Biochemist: The target is a YheU family protein from Legionellaceae: MIEIDSSLLSKAHLDSLISQIIAQKAAYDGADKRGIDEKKQQLLQQIQQGLSVIVYDAKDHFYDVISAEEFQKSCP

The starting antibody Fv, numbered sequentially along each chain, is: VH: EVQLVQSGAEVKKPGASVKVSCKASGYNLAFYVTHWVRQAPGQGLEWIGGILPVAGRRIYRRKFQGRVTMTADTSTSTVYMELSSLRSEDTAVYYCARFDHNGLSYWGQGTLVTVSS VL: DVQVTQSPSSLSASVGDRVTITCRSSQSLLTDRGRNTLSWYLHKPGKAPQLLIYEASKRASGVPDRFSGSGSGTDFTLTISSLQPEDFATYYCMQDGNDRLTFGQGTKVEIK

Predicted complex (target, then binder):
């Protein structure tokens, strides 16, 4: 997993990337449109606060958001 | 829509360098790995390397390590590949291609690089 | 390093023939997420390569249904059910199951 520095993204690009990640996860929950918007706002806030980080999986070629603690455990 | 447009053909002497550009439109190139692939006359497709601009990540095939440099300028939506210490066997058509989870879905038109004495 | 080997290197066929090309990987291309990281490309002289099949068996947009892919892990097959005049080309498999790409050596499909 590779960390993406979210502070280097435009607001529009960050918004688009987070929406894509949430849409993939929501397909399993059957969440309505309103629940997706609330999750998006929560993730954006967690990223701004440094509690979560955006990562890229170079093996499976996808973006994800994981907790900062979880990412640090995966680093050598 | 999504489009990759490469710079024009180049003729170089052995020992020189070449820098090929790949301009992306219809998407944000920062979020996608752009790969470079070449085909020498009579040969198959050969992967050179890739760049993911948002991560500052560059991965080169070991054969090209030390001779290739990939850069991106997100303000102009352009990726560059520079190959140095050119040899006659570097004569090829060079392609840029956008990678996504569907593979190499979009390709540039190709750039012929000819290395001759 | 992942090595990818195609068979045959070339073949001669007539319009209407069923064509089968195989691709074998030195390592499993099945990821932990259940994806087979193998794709197939068509390449004609003077044109950019074209994606045909991704994830071993999924057709790319606009690709005719005479093209199909199958296989999992290390052994993969591209099938053209009824060869058309525009299908005379070189075909490549490619692996993307790590941070690197590996093309097979290609299979040239020629008119008989």
């Amino acid at each position: 997993m590779i960390e993406i520095d979210s502070s280097l993204l435009s607001k529009a690009h960050l918004d688009s990337l987070i929406s894509q990640i949430i849409a993939q996860k929501a397909a399993y929950d059957g969440a309505d449109k309103r629940g997706i918007d609330e999750k998006k706002q929560q993730l954006l806030q967690q990223i701004q606060q440094g509690l979560s980080v955006i990562v890229y999986d170079a093996k499976d070629h996808f973006y994800d958001v994981i907790s900062a603690e979880e990412f640090q455990k995966s680093c050598p | 829509e999504v489009q990759l447009v490469q710079s024009g053909a180049e003729v170089k002497k052995p020992g020189a360098s070449v820098k090929v550009s790949c301009k992306a439109s219809g998407y944000n190139l920062a979020f996608y790995v752009t790969h470079w692939v070449r085909q020498a006359p009579g040969q198959g497709l050969e992967w050179i390397g890739g760049i993911l601009p948002v991560a500052g990540r560059r991965i080169y095939r070991r054969k090209f390590q030390g001779r290739v440099t990939m850069t991106a300028d997100t303000s102009t939506s352009t990726v560059y590949m520079e190959l140095s210490s050119l040899r006659s066997e570097d004569t090829a058509v060079y392609y840029c291609a956008r990678f996504d989870h569907n593979g190499l879905s979009y390709w540039g038109q190709g750039t012929l690089v000819t290395v001759s004495s | 390093d992942v090595q990818v080997t195609q068979s045959p290197s070339s073949l001669s066929a007539s319009v209407g023939d069923r064509v089968t090309i195989t691709c074998r990987s030195s390592q499993s291309l099945l990821t932990d997420r259940g994806r087979n990281t193998l794709s197939w490309y068509l390449h004609k002289p003077g044109k950019a390569p074209q994606l045909l099949i991704y994830e071993a068996s999924k057709r790319a947009s606009g690709v005719p249904d005479r093209f199909s892919g199958s296989g999992s892990g290390t052994d993969f097959t591209l099938t053209i059910s009824s060869l058309q005049p525009e299908d005379f080309a070189t075909y490549y498999c490619m692996q993307d199951g790590n941070d690197r790409l590996t093309f097979g050596q290609g299979t040239k499909v020629e008119i008989k």

Structural biologist: Every structure and effect here comes from a computed model of the complex, not from measurement.

Biochemist: What does heavy L52Y with light R35K do?

Structural biologist: Predicted affinity decreases. In the parent sequence, heavy Leu52 in CDR-H2 rests against target Tyr56, and light Arg35 in CDR-L1 forms a salt bridge with target Asp60. Tyrosine adds bulk, while lysine keeps the charge but offers fewer hydrogen bonds. Either could matter, but the mutant cannot be placed reliably, so its contacts are unknown.

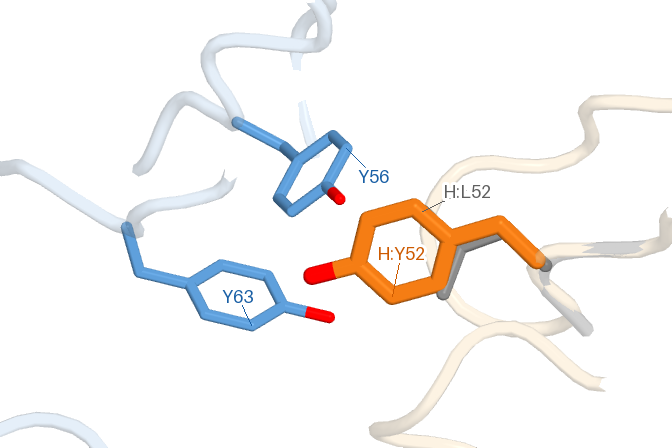
Heavy L52Y, laid onto the parent's pose near target Tyr56 and Tyr63, with the old side chain gray, the new one orange and target residues blue. Throughout, dashed lines are the polar contacts of just the one model drawn; a bond that most other predictions lack is treated as absent in the text.

Biochemist: And heavy N28I with light T37M?

Structural biologist: This mutant is predicted to bind far better. In CDR-H1, heavy Asn28 only grazes target His13, whereas isoleucine packs against it. In CDR-L1, light Thr37 has no steady partner, whereas methionine reaches target His61. Light Asp96 loses a hydrogen bond to that histidine, but nonpolar contact with the two rings plausibly outweighs the loss. Both swaps enter the parent sequence, with their separate contributions unresolved.

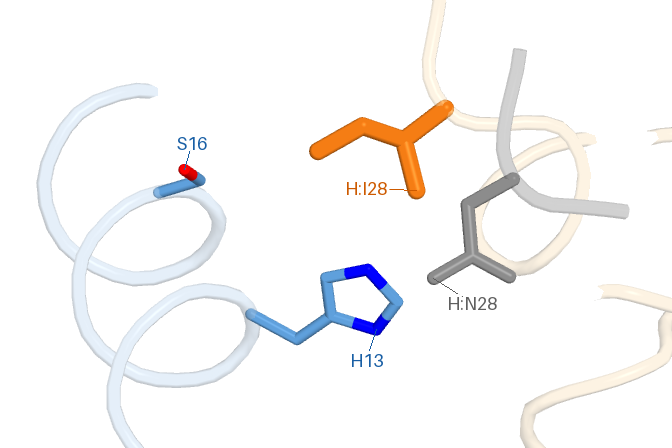
Heavy N28I beside target His13 and Ser16.

Biochemist: How about heavy F31Y with light R33H?

Structural biologist: Predicted affinity decreases sharply. Heavy Phe31 in CDR-H1 lies against His13, Ser16 and Leu17 of a target helix and makes a backbone hydrogen bond to target Tyr63. Light Arg33 in CDR-L1 leans on target Asp60 and Phe62. One swap adds a hydroxyl, and the other brings a shorter, mostly neutral side chain next to an acid. No trustworthy arrangement emerges for the mutant.

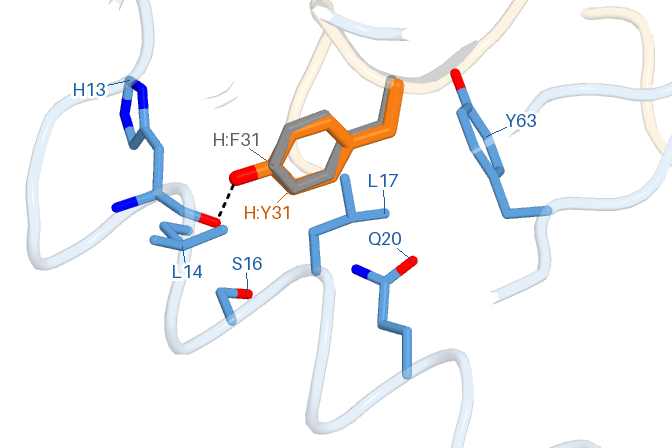
Heavy F31Y among target His13, Leu14, Ser16, Leu17, Gln20 and Tyr63.

Biochemist: What about heavy F31Y alone?

Structural biologist: It too is predicted to bind far worse, and its placement is uncertain. The hydroxyl is therefore enough to do the damage, perhaps because the site by target Leu17 lacks room for it or buries it without a partner. That leaves the effect of light R33H unknown.

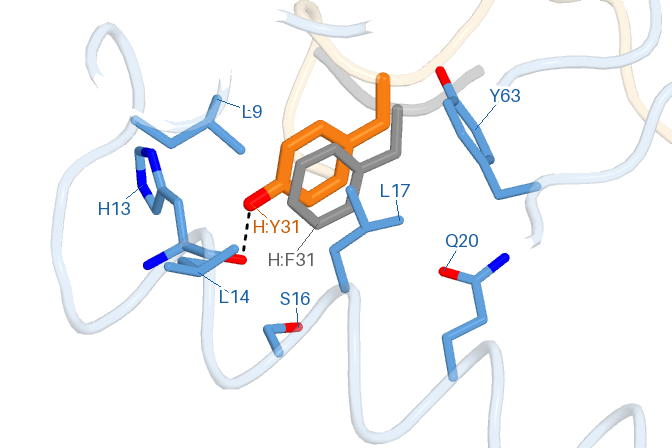
Heavy F31Y with target Leu9, His13, Leu17 and Tyr63 around it.

Biochemist: What happens with light D96G/N98R?

Structural biologist: Predicted affinity is about unchanged, so the parent sequence stays. In CDR-L3, light Gly96 keeps the backbone hydrogen bond to target His61, suggesting that the aspartate side chain is dispensable. Light Arg98, like the asparagine, only skims target Ala58 and His61. Light Met37 loses its packing on target His61 without an evident net cost.

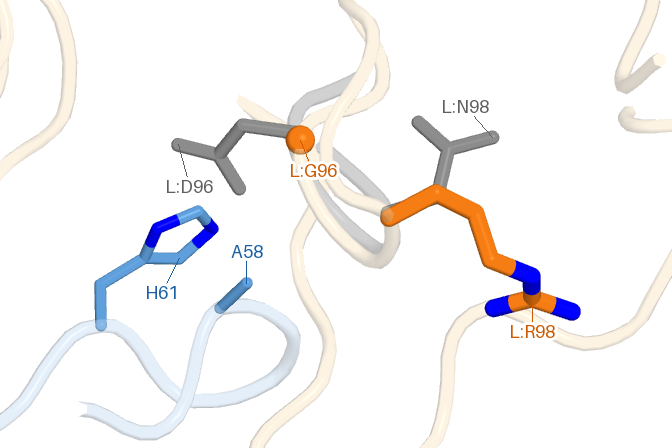
Light D96G/N98R near target Ala58 and His61.

Biochemist: And heavy F31W/R57G?

Structural biologist: There is a large decrease in predicted affinity. Tryptophan may be too big for the place heavy Phe31 occupies on the helix, and glycine removes the CDR-H2 side chain, heavy Arg57, that lies along target Ile2. The modelled complex is too uncertain to show what replaces either contact.

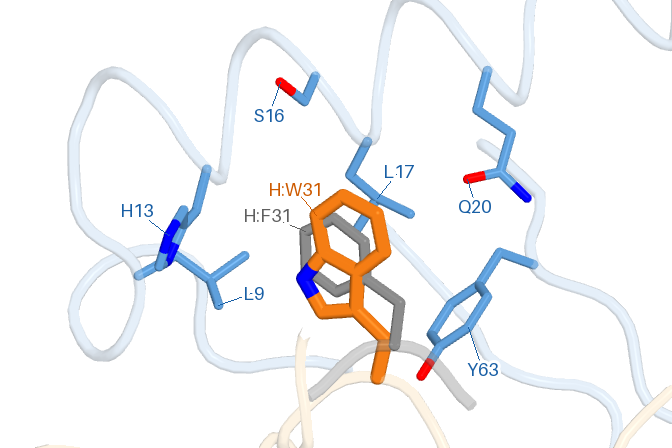
Heavy F31W near target Leu9, His13, Leu17 and Tyr63.

Biochemist: How does heavy A30G/A55M fare?

Structural biologist: It is predicted to bind much worse, with no dependable binding geometry. In the parent sequence, heavy Ala30 in CDR-H1 brushes target Tyr63, and heavy Ala55 in CDR-H2 brushes target Ile2 and Ile4. Glycine may loosen its loop, or methionine may crowd the isoleucines.

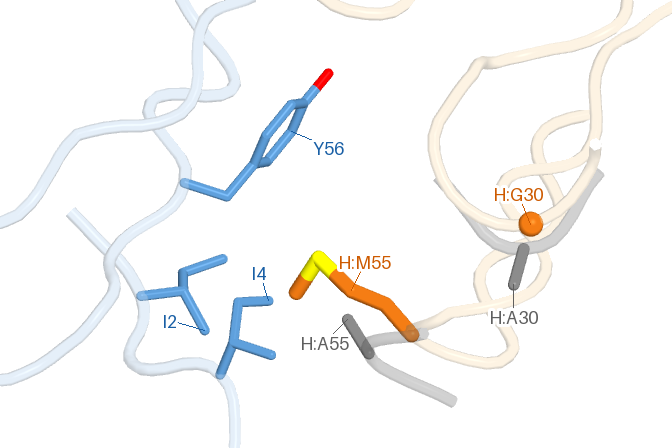
Heavy A30G/A55M with target Ile2, Ile4 and Tyr56.

Biochemist: And heavy A55F by itself?

Structural biologist: Predicted affinity again decreases steeply, and the new contacts cannot be trusted. Target Ile2 and Ile4 look like good partners for a large hydrophobic group, but alanine's light contact need not mean spare room. Crowding would fit both this mutant and the methionine one.

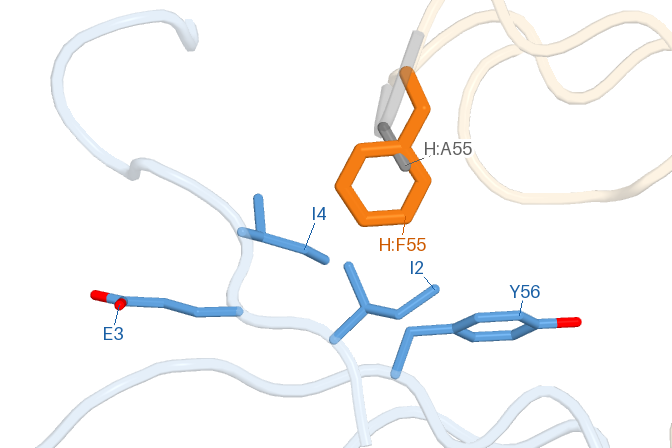
Heavy A55F beside target Ile2, Glu3, Ile4 and Tyr56.

Biochemist: What does light R33G/D99P do?

Structural biologist: The prediction is for far worse binding, without a well-defined complex. Glycine strips away the light Arg33 side chain that covers target Asp60 and Phe62. Light Asp99 in CDR-L3 has only glancing contact with target Ala58, but proline restricts the backbone and removes its amide hydrogen, so either swap could be responsible.

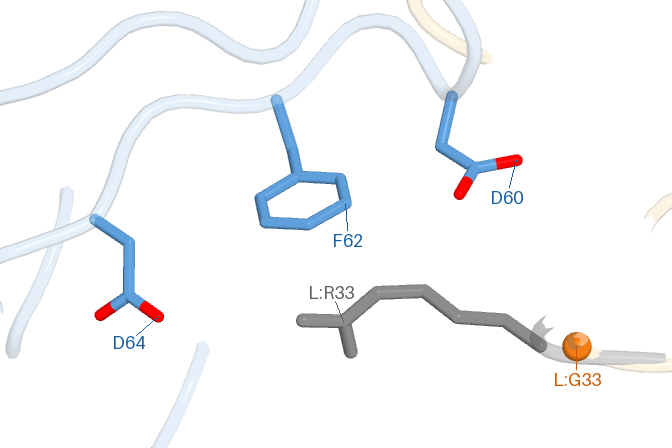
Light R33G near target Asp60, Phe62 and Asp64.

Biochemist: What about heavy F31Q with light D96Y?

Structural biologist: That pair is predicted to bind worse. Heavy Gln31 keeps the contact with target Leu17 and the backbone bond to Tyr63, and adds hydrogen bonds to target Ser16 and Gln20, but no longer packs against His13. Light Tyr96 retains the backbone bond to target His61, and light Met37 gains contact with target Asp60. The new polar bonds may not repay the loss of the phenyl ring, though the light swap could share the blame.

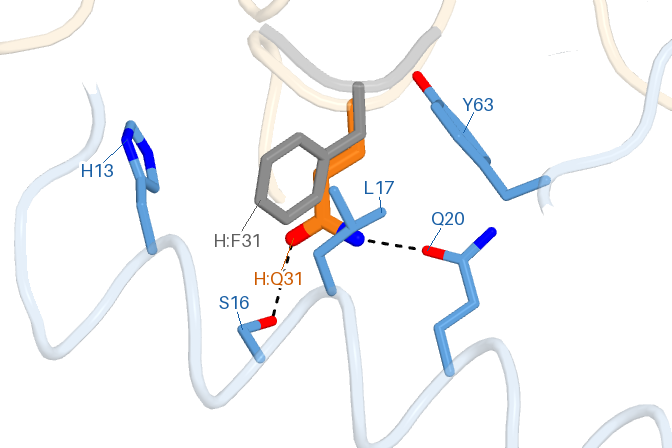
Heavy F31Q among target His13, Ser16, Leu17, Gln20 and Tyr63.

Biochemist: And heavy F31S with light T31K?

Structural biologist: Predicted affinity decreases greatly. Serine is probably too small to cover the helix as heavy Phe31 does. Light Thr31 in CDR-L1 sits against target Asp60 and hydrogen-bonds to it, a close fit that a long lysine may miss despite its complementary charge. Both ideas rest on the parent's contacts, since the mutant's position is unresolved.

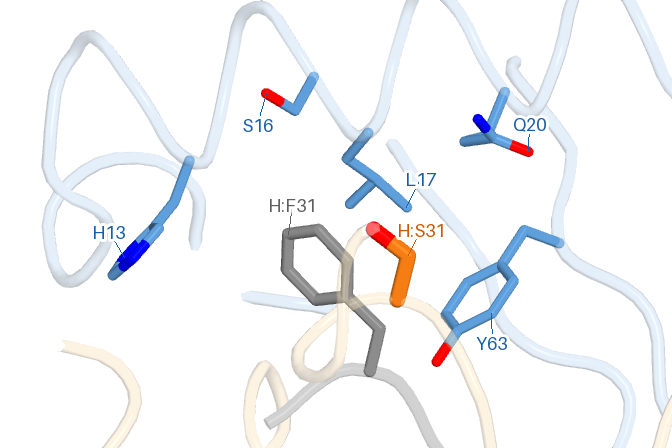
Heavy F31S facing target His13, Ser16, Leu17, Gln20 and Tyr63.

Biochemist: What does light D96S do alone?

Structural biologist: Predicted affinity increases, and this mutant becomes the parent sequence. Serine keeps the backbone bond to target His61. Light Arg33 gains a backbone hydrogen bond to target Asp60, while light Met37 slips off target His61. A small, neutral, polar residue may settle the loops near that acidic patch. Losing the charge may not be the whole explanation, since the glycine and tyrosine mutants, each carrying another swap, show no gain.

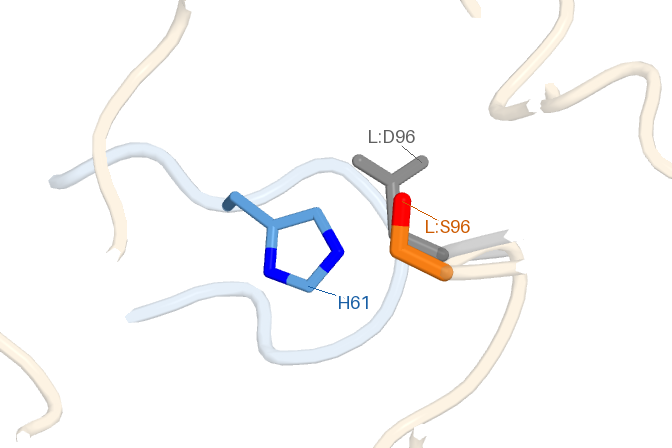
Light D96S beside target His61.

Biochemist: How about heavy L104I with light G97L?

Structural biologist: Together they are predicted to bind better, and both join the parent sequence. Heavy residue 104 in CDR-H3 has no lasting target contact as leucine or isoleucine. Light Gly97 in CDR-L3 grazes target Lys59, and leucine merely extends that to Ala58, so direct contacts explain little. Elsewhere, light Arg33 trades its backbone bond to target Asp60 for salt bridges with Asp57 and Asp60, also packing against Asp57, and heavy Phe31 loses contact with target Ser16. The benefit may be indirect and cannot be assigned to either swap.

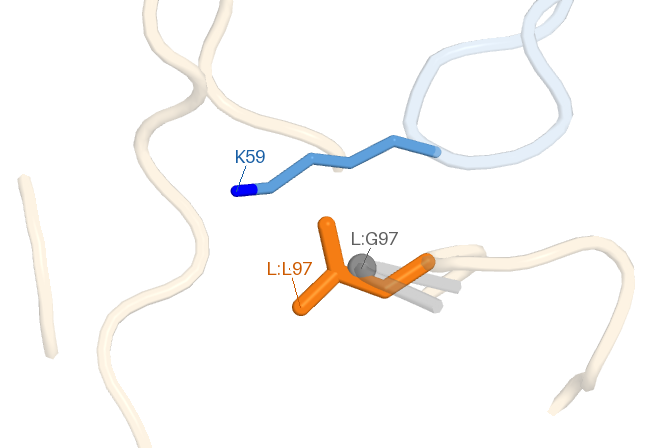
Light G97L next to target Lys59.

Biochemist: And heavy L52Y with light D99Q?

Structural biologist: This one is predicted to bind far worse, and its docking is unreliable. In the current parent sequence, light Asp99 hydrogen-bonds to target Tyr56 and His61, pairs backbones with Ala58, and nestles against all three. The longer, neutral glutamine may disturb that network, while tyrosine may crowd target Tyr56 where heavy Leu52 fits. Both mutants containing heavy L52Y lose ground, but neither isolates it.

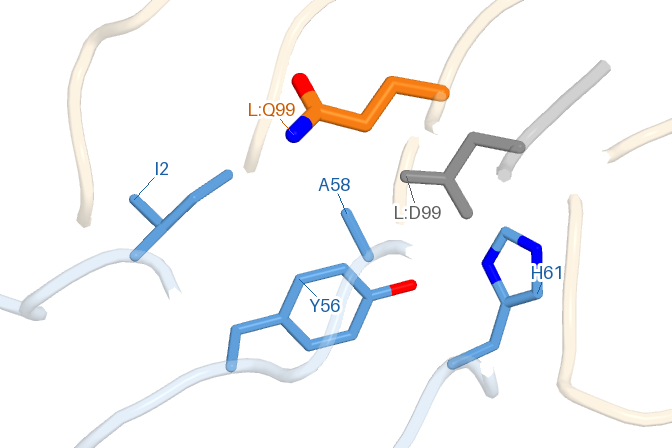
Light D99Q among target Ile2, Tyr56, Ala58 and His61.

Biochemist: What happens with heavy F99L/H101F?

Structural biologist: Predicted affinity holds roughly steady, and the parent sequence is kept. In CDR-H3, heavy Phe99 packs against target His61, a contact leucine loses. Heavy His101 hydrogen-bonds to target Gln24, whereas phenylalanine there meets target His61 instead. Light Asp99 also stops packing against that histidine. One phenyl ring may be standing in for the other.

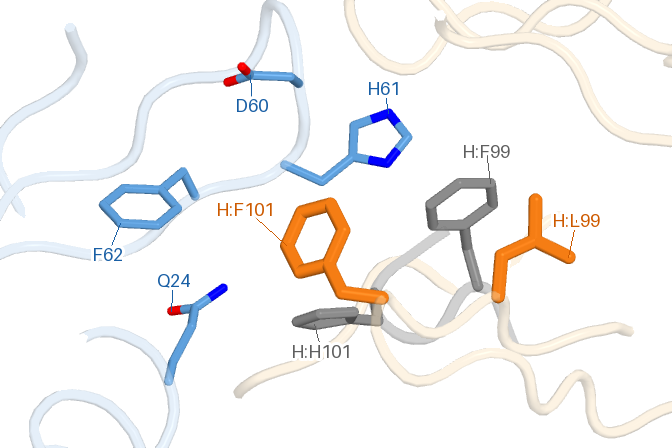
Heavy F99L/H101F near target Gln24, Asp60, His61 and Phe62.

Biochemist: Which design comes out best overall?

Structural biologist: The one with heavy N28I/L104I and light T37M/D96S/G97L. It is predicted to bind far better than the start, with a confidently modelled interface.

Its sequence is: VH: EVQLVQSGAEVKKPGASVKVSCKASGYILAFYVTHWVRQAPGQGLEWIGGILPVAGRRIYRRKFQGRVTMTADTSTSTVYMELSSLRSEDTAVYYCARFDHNGISYWGQGTLVTVSS VL: DVQVTQSPSSLSASVGDRVTITCRSSQSLLTDRGRNMLSWYLHKPGKAPQLLIYEASKRASGVPDRFSGSGSGTDFTLTISSLQPEDFATYYCMQSLNDRLTFGQGTKVEIK

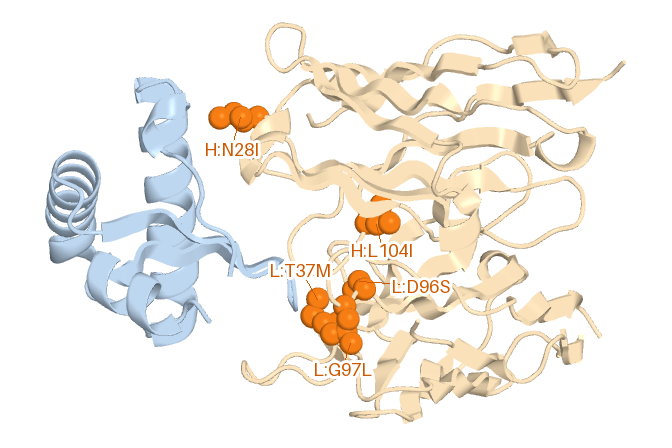
The whole final complex, with the target pale blue, the binder pale orange and side chains that differ from the start as orange spheres.

Biochemist: So what does this target want from a binder?

Structural biologist: On the heavy chain, the predictions favor closely sized hydrophobic groups: Ile28 and Phe31 against the target helix bearing His13 and Leu17, Leu52 on target Tyr56, and Val54 on target Ile4 and Tyr63. Heavy Arg57 covers target Ile2, and a CDR-H3 phenyl ring meets target His61.

On the light chain, they favor a largely polar grip on target residues 56 to 62. Light Arg33 and Arg35 supply positive charge and Thr31 a hydroxyl for target Asp60, with Arg33 also reaching target Asp57. Light Met37 lies against target Asp60 and His61 in the final model. A small light Ser96, along with Asn98 and Asp99, provides backbone hydrogen bonds.

The clearest things to avoid are tyrosine at heavy 31 and phenylalanine at heavy 55. Every other mutant replacing heavy Phe31, Leu52 or Arg57, or light Thr31, Arg33, Arg35 or Asp99, is also predicted to bind worse, though paired swaps leave the individual blame uncertain.